# Editing a minibinder against a Haloferacales acyltransferase

The starting design is an 83-residue minibinder with no confidently predicted way of sitting on its target. That target is an acyltransferase from the Haloferacales, possibly just one domain of the enzyme. Every structure and binding effect described here is computed, and none has been measured.

Target: MGIIGPASILHVEGNFSIGDSYVNSHARILCGDEITIGDDVAIAWNVEILDDDRHEISIGGTTSEQTAPITIEDDVWIGHDVSIHKGVTIHEGSVVASDSVVTSDVPSNTLAAGTPAEVIRENVSWGGSE

Starting binder: MLLEDKERNIELEIEFKDGYIEIEYEYKRDGREVPPEPKVPSNVPNSFWIIELPYVDLDIYVDSDGDVDIDIDFAGREYRIRR

Predicted starting complex, target first:
Amino acid sequence: MGIIGPASILHVEGNFSIGDSYVNSHARILCGDEITIGDDVAIAWNVEILDDDRHEISIGGTTSEQTAPITIEDDVWIGHDVSIHKGVTIHEGSVVASDSVVTSDVPSNTLAAGTPAEVIRENVSWGGSE
Amino acid sequence: MLLEDKERNIELEIEFKDGYIEIEYEYKRDGREVPPEPKVPSNVPNSFWIIELPYVDLDIYVDSDGDVDIDIDFAGREYRIRR
């Protein structure tokens, strides 16, 4: 069961799940299709998780291009002011540096940073289960 | 508080615990429950949460004195919890 800190917005139209994890204050989680957050995930303040491309106006009316699932696997740490875009998987044991914009998958046990986020260190881990 | 709407196959339960509010939402599709079960801290003064689930809108407020006020729109029906 996950904790969502104060001043946060959780909007669910699709399938949202969160394990034994912590989301700090001022989070914005907007789930149009699917957002899965595993166990032992720590998400710092002011993080935005959107599986929906709010800015994309569909041309041709296809239903699959506006949303894509987001998965945050176990033992992930996400720094403050991070934005996670649709279709991203953040794999187990990884760290996303504060102020990053994640537009592609983050491999297991790596540190990603930047706008857009890129892997800058390998063989990392966080939390109590190294 | 327990709210149920059988036409929509939804249930909402709100429980006050020590230091947090537990929200259990069940949307029963195909006979299986798929609940999002978030907890929100209830002991941080001047806090709010906006939680919008299928057929359910929750506005949760904790004022400067620590009093909790929850406005609920459940399947078009309005409820309010004050602690």

Each variant is made from the running best and compared with it. Edits are always to the binder.

1. Pro54Asn lowers the predicted affinity. The edit trades a rigid proline in a binder loop for a more flexible, polar residue. Neither version settles on the target, so there are no dependable contacts to explain the drop.

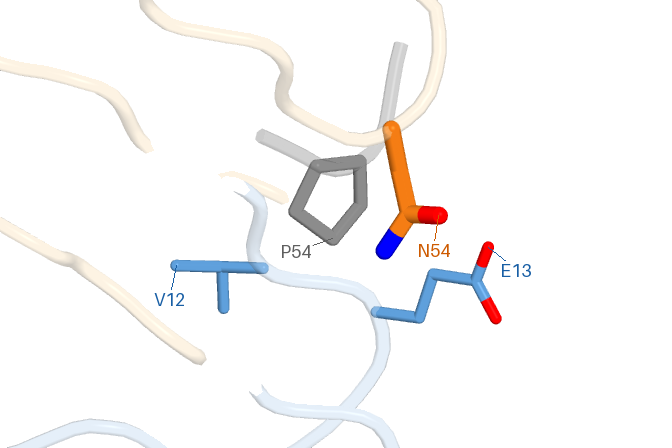
Pro54Asn near target Val12 and Glu13, with the old side chain in gray, the new one in orange and target residues in blue. Throughout, dashed lines are the polar contacts of just the one model drawn; the description keeps to bonds found in a majority of the models.

2. Pro38Asp is predicted to be deleterious. Removing a proline from the binder's fourth strand frees a backbone NH, but aspartate adds a charge and is itself a poor strand former. The placement remains uncertain.

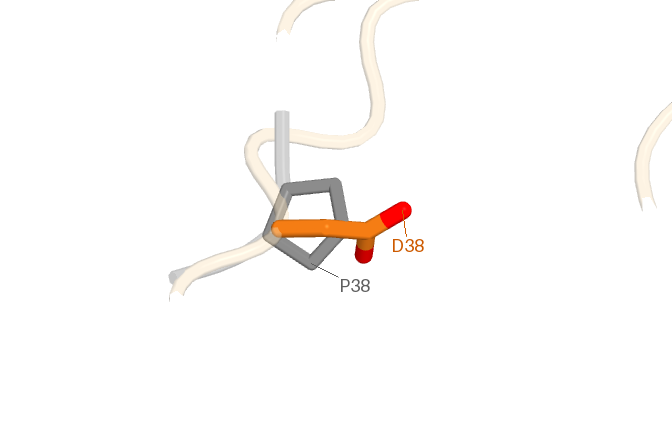
Pro38Asp, with the old binder laid onto the new pose and no target residue close enough to be drawn.

3. With Glu52Thr, computed binding goes down. Threonine generally suits strands, and this position is in the fifth, but it lacks glutamate's reach and charge. Without a reliable pose, the cause stays open.

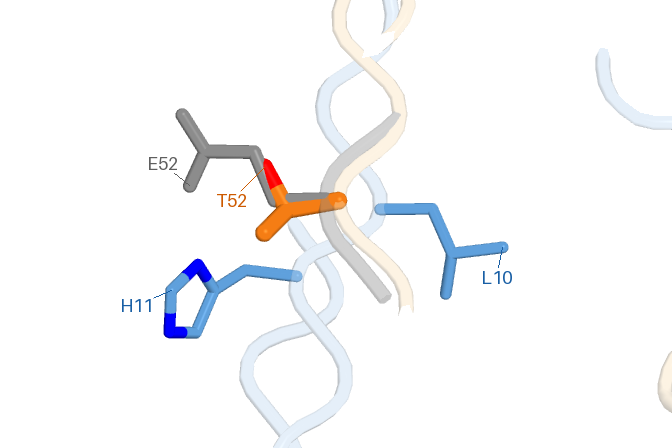
Glu52Thr, shown with target Leu10 and His11.

4. Val40Ala is predicted to bind worse. Trimming valine to a methyl group costs the fourth strand some hydrophobic surface and strand preference. Either could matter, though neither version docks convincingly.

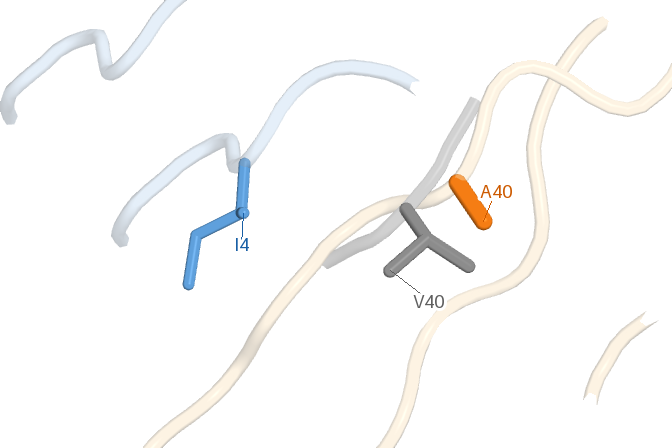
Val40Ala, shown with target Ile4.

5. Pro38Gln gives a lower predicted affinity, and still no settled pose. A neutral polar residue has now lost ground here, as a charged one did, so simply removing the proline is not enough. The starting design remains the running best.

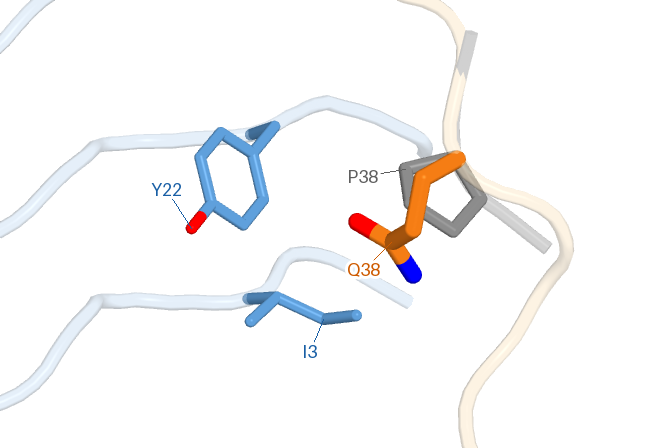
Pro38Gln with target Ile3 and Tyr22, the old binder laid onto the new pose.

6. Ser47Thr with Leu53Met is predicted to be neutral. Both are conservative swaps in the fifth strand, one keeping a hydroxyl and the other a hydrophobic side chain. The binder still has no clear place on the target, and the pair is not kept.

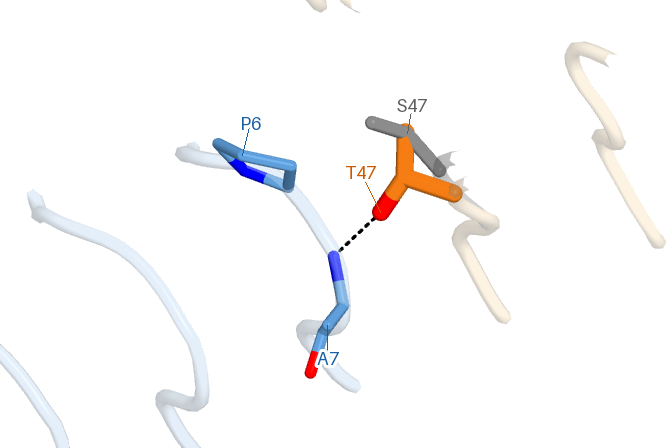
Ser47Thr, shown with target Pro6 and Ala7.

7. Pro38Val sends computed binding sharply up. A confident pose appears, with Val38 resting against target Ile4 and the binder's fourth and fifth strands forming backbone hydrogen bonds to the target's N-terminal stretch. Valine favors strands and offers a compact hydrophobic surface, which probably explains why it helps where aspartate and glutamine do not. This variant becomes the running best.

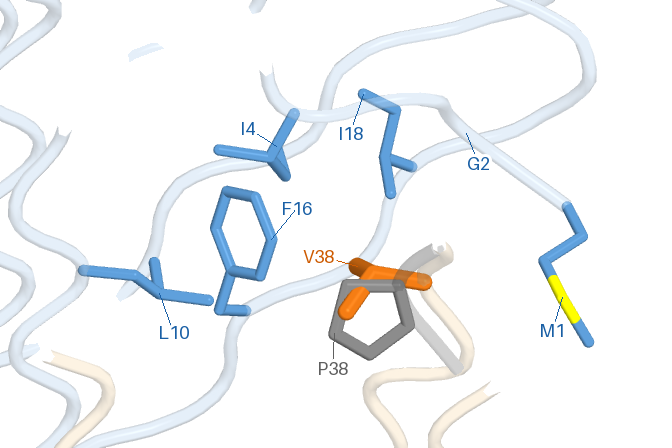
Pro38Val among target Met1, Gly2, Ile4, Leu10, Phe16 and Ile18.

8. Glu22Leu is predicted to bind far worse. In the binder's third strand, leucine lies against target Met1 just as glutamate does. However, three other contacts disappear: binder Tyr20 with target Ile3, binder Glu24 with target Met1, and binder Val40 with target Ile4. Leucine might seem the natural partner for methionine, but the swap appears to disturb how the whole patch fits.

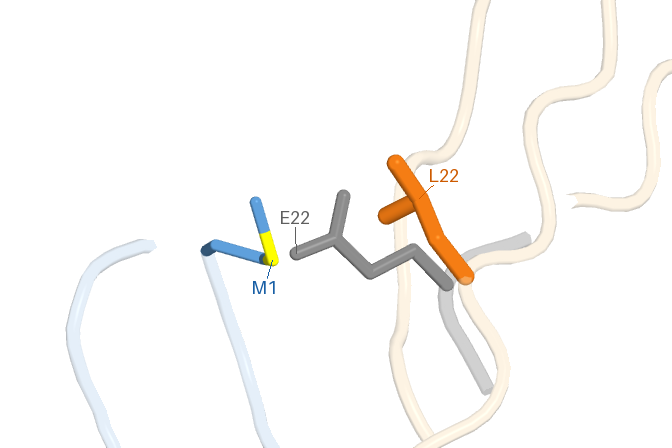
Glu22Leu, shown with target Met1.

9. For Ile51Tyr, predicted affinity is much lower. Both side chains reach from the fifth strand to target Leu10. With tyrosine, binder Pro41 gains a contact with target Ile3, while binder Tyr20 and Val40 lose theirs with Ile3 and Ile4. The large ring with its polar tip may be too much for this hydrophobic spot, displacing the packing nearby.

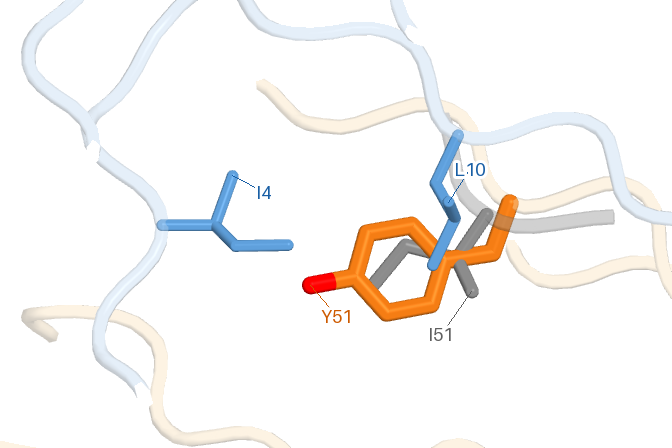
Ile51Tyr, shown with target Ile4 and Leu10.

10. Lys39Leu and Phe48Tyr together bring computed binding down. Leu39 keeps the lysine's packing against target Met1 and Ile3 and its backbone hydrogen bonds to Gly2 and Ile4. Tyr48 likewise keeps the phenylalanine's packing and backbone bond with target Ala7. Elsewhere, binder Pro41 meets target Ile3 and binder Val40 leaves target Ile4. These small shifts do not explain the loss, and neither edit can be singled out.

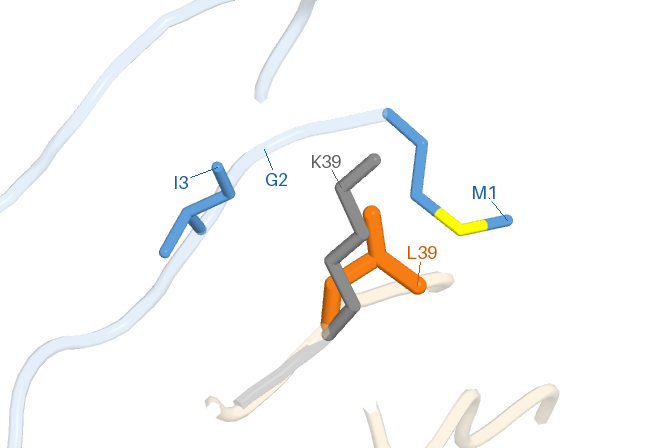
Lys39Leu, shown with target Met1, Gly2 and Ile3.

11. Pro36Leu is predicted to be beneficial. Like the proline, Leu36 contacts target Phe16, but it offers the ring a larger hydrophobic partner and relaxes the fourth strand's backbone. Binder Arg32 gains a salt bridge and a hydrogen bond to the backbone of target Glu13, and binder Val34 packs against that same residue. These gains seem to outweigh the loss of binder Val40's contact with target Ile4 and binder Pro54's with target Val12. The running best now carries Leu36 and Val38.

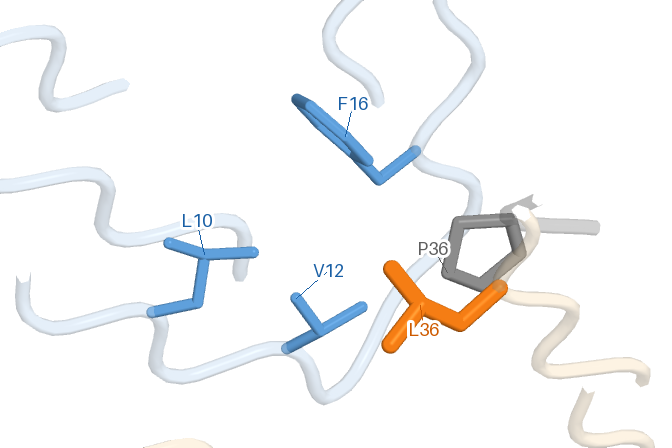
Pro36Leu, shown with target Leu10, Val12 and Phe16.

12. Ser47Phe combined with Ile51Ser is predicted to be strongly deleterious, and the confident pose is gone. Beforehand, Ser47 only grazes target Pro6, while Ile51 sits against target Leu10. A bulky ring could crowd the first site, and a small polar serine could leave the second uncovered. The two effects cannot be separated here.

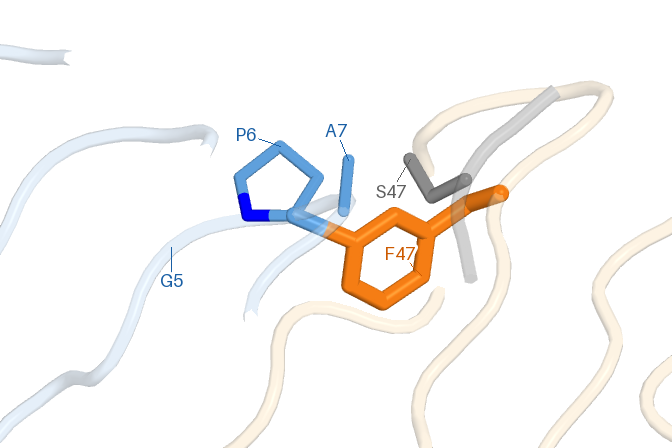
Ser47Phe, shown with target Gly5, Pro6 and Ala7.

13. Pro35Lys leaves computed binding about the same. Proline, in the fourth strand, packs against target Asn15, whereas lysine makes a backbone hydrogen bond with target Phe16. One interaction apparently offsets the other, and the running best keeps Pro35.

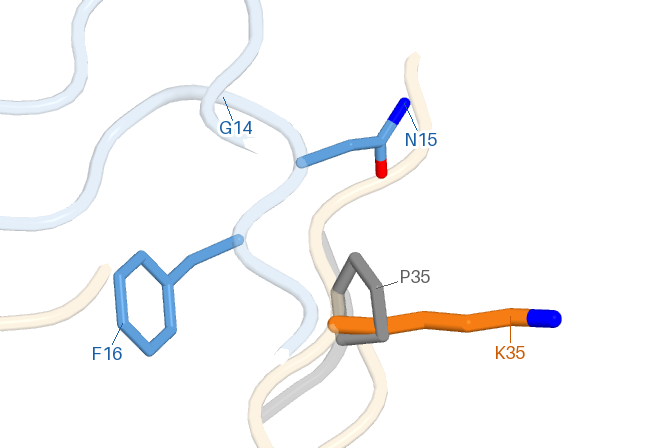
Pro35Lys, shown with target Gly14, Asn15 and Phe16.

14. The pair Tyr20Ile and Ile50Leu is predicted to bind worse. Tyr20 reaches from the third strand to target Ile3, but the shorter isoleucine makes no lasting contact. Leu50 preserves the packing against target Ile9 and the backbone bonds to Ser8 and Leu10. The missing tyrosine contact is a plausible cause, though leucine's weaker strand preference could also contribute.

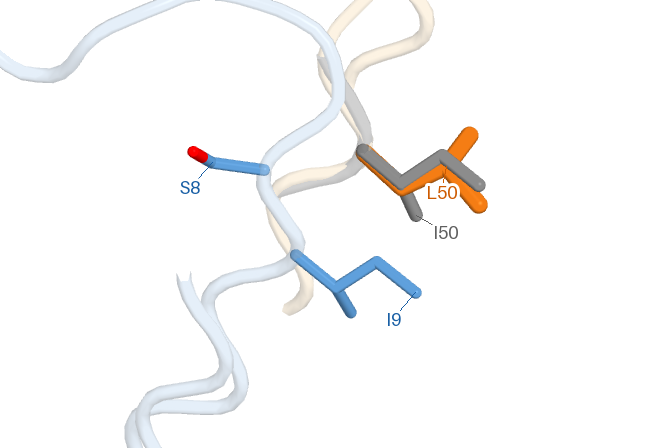
Ile50Leu, shown with target Ser8 and Ile9.

15. With Val38Ala, predicted affinity is far lower. Valine's packing against target Ile4 gives way to faint brushes with Met1, Gly2, Ile4 and Ile18. Binder Leu36 picks up target Leu10 and binder Val40 regains target Ile4, without making up the difference. Taken with the aspartate and glutamine variants, this suggests that position 38 needs a nonpolar side chain large enough to fill the space.

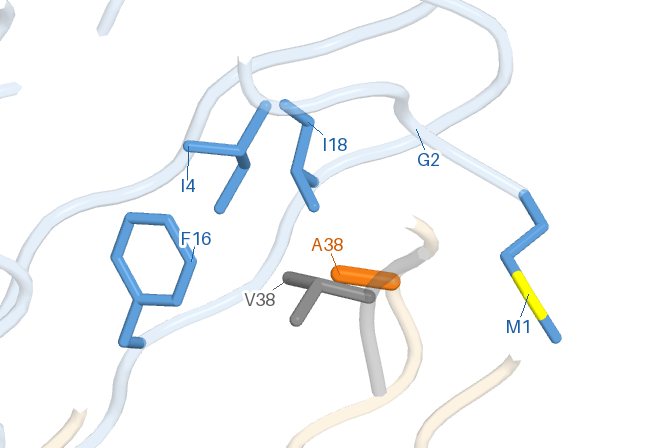
Val38Ala among target Met1, Gly2, Ile4, Phe16 and Ile18.

16. Computed binding goes down with Pro54Ser. Either residue only skims target Val12 and Glu13, and the contact changes lie elsewhere. Binder Arg32 loses both its bonds to target Glu13, and binder Val34 shifts from Glu13 to Asn15. Since asparagine also lowers predicted affinity here, the proline's stiffness may help hold this end of the binder in shape.

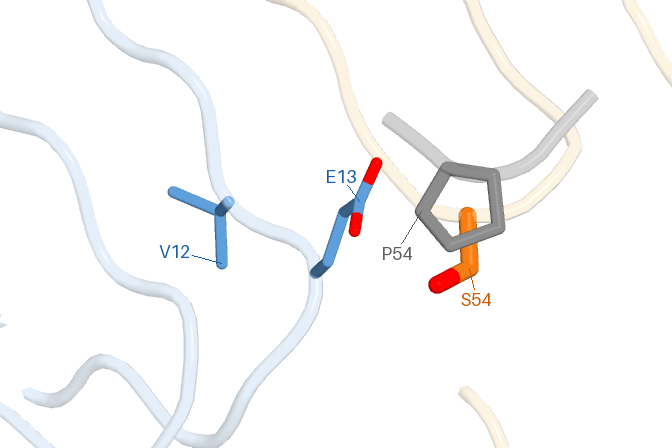
Pro54Ser, shown with target Val12 and Glu13.

17. Phe48Trp with Ile51Val is predicted to bind better. Trp48 keeps the backbone bond and packing with target Ala7, and its larger ring system also reaches Ile9. Val51 stays against target Leu10 with one carbon fewer, and binder Pro54 now packs against target Glu13. The broader aromatic contact could account for the gain, but neither edit appears alone, so the credit belongs to the pair. Both are carried forward.

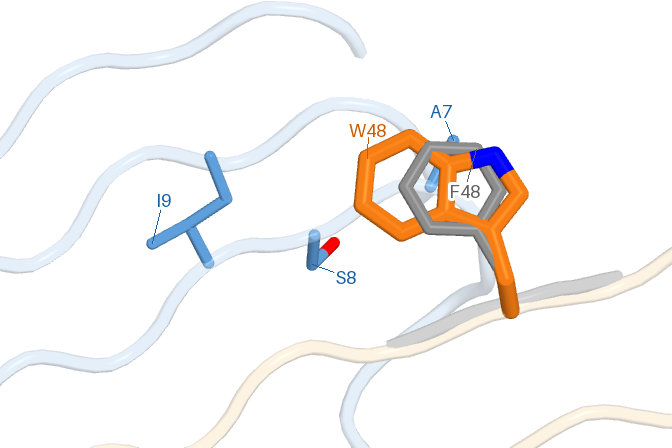
Phe48Trp, shown with target Ala7, Ser8 and Ile9.

The best design overall carries Pro36Leu, Pro38Val, Phe48Trp and Ile51Val. It has a confidently modelled interface and is predicted to bind far better than the start.

Final binder: MLLEDKERNIELEIEFKDGYIEIEYEYKRDGREVPLEVKVPSNVPNSWWIVELPYVDLDIYVDSDGDVDIDIDFAGREYRIRR

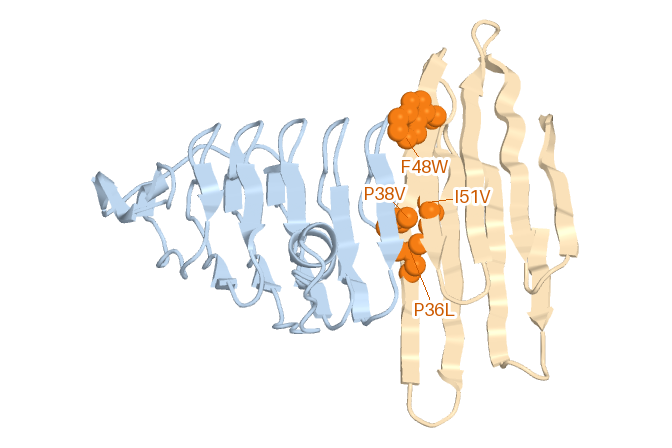
The whole final complex, with the target in pale blue, the binder in pale orange and the side chains that differ from the start as orange spheres.

The predictions favor a binder that pairs its backbone with the target's N-terminal stretch and covers the hydrophobic side chains there. Binder Lys39 makes backbone hydrogen bonds to target Gly2 and Ile4, while binder Trp48, Ile50 and Glu52 continue the pairing with target Ala7, Ser8, Leu10 and Val12. Binder Trp49 adds hydrogen bonds to the backbone of target Ile4 and Gly5, and binder Glu52 adds one to target His11.

Among side chains, the clearest predicted preference is for a branched hydrophobic residue, valine, at binder position 38 against target Ile4. The models also favor leucine at 36 against target Phe16, isoleucine or valine at 51 against target Leu10, and, on the evidence of a paired edit, tryptophan at 48 across target Ala7 and Ile9. At the edges, they support keeping binder Tyr20 on target Ile3, binder Glu22 on target Met1, binder Arg32 near target Glu13, and proline at 54.

The predictions argue against polar or very small residues at 38, tyrosine at 51, and serine or asparagine at 54. They also warn against adding hydrophobicity indiscriminately: leucine at 22 keeps its own contact, yet its neighbors lose theirs and computed binding falls steeply.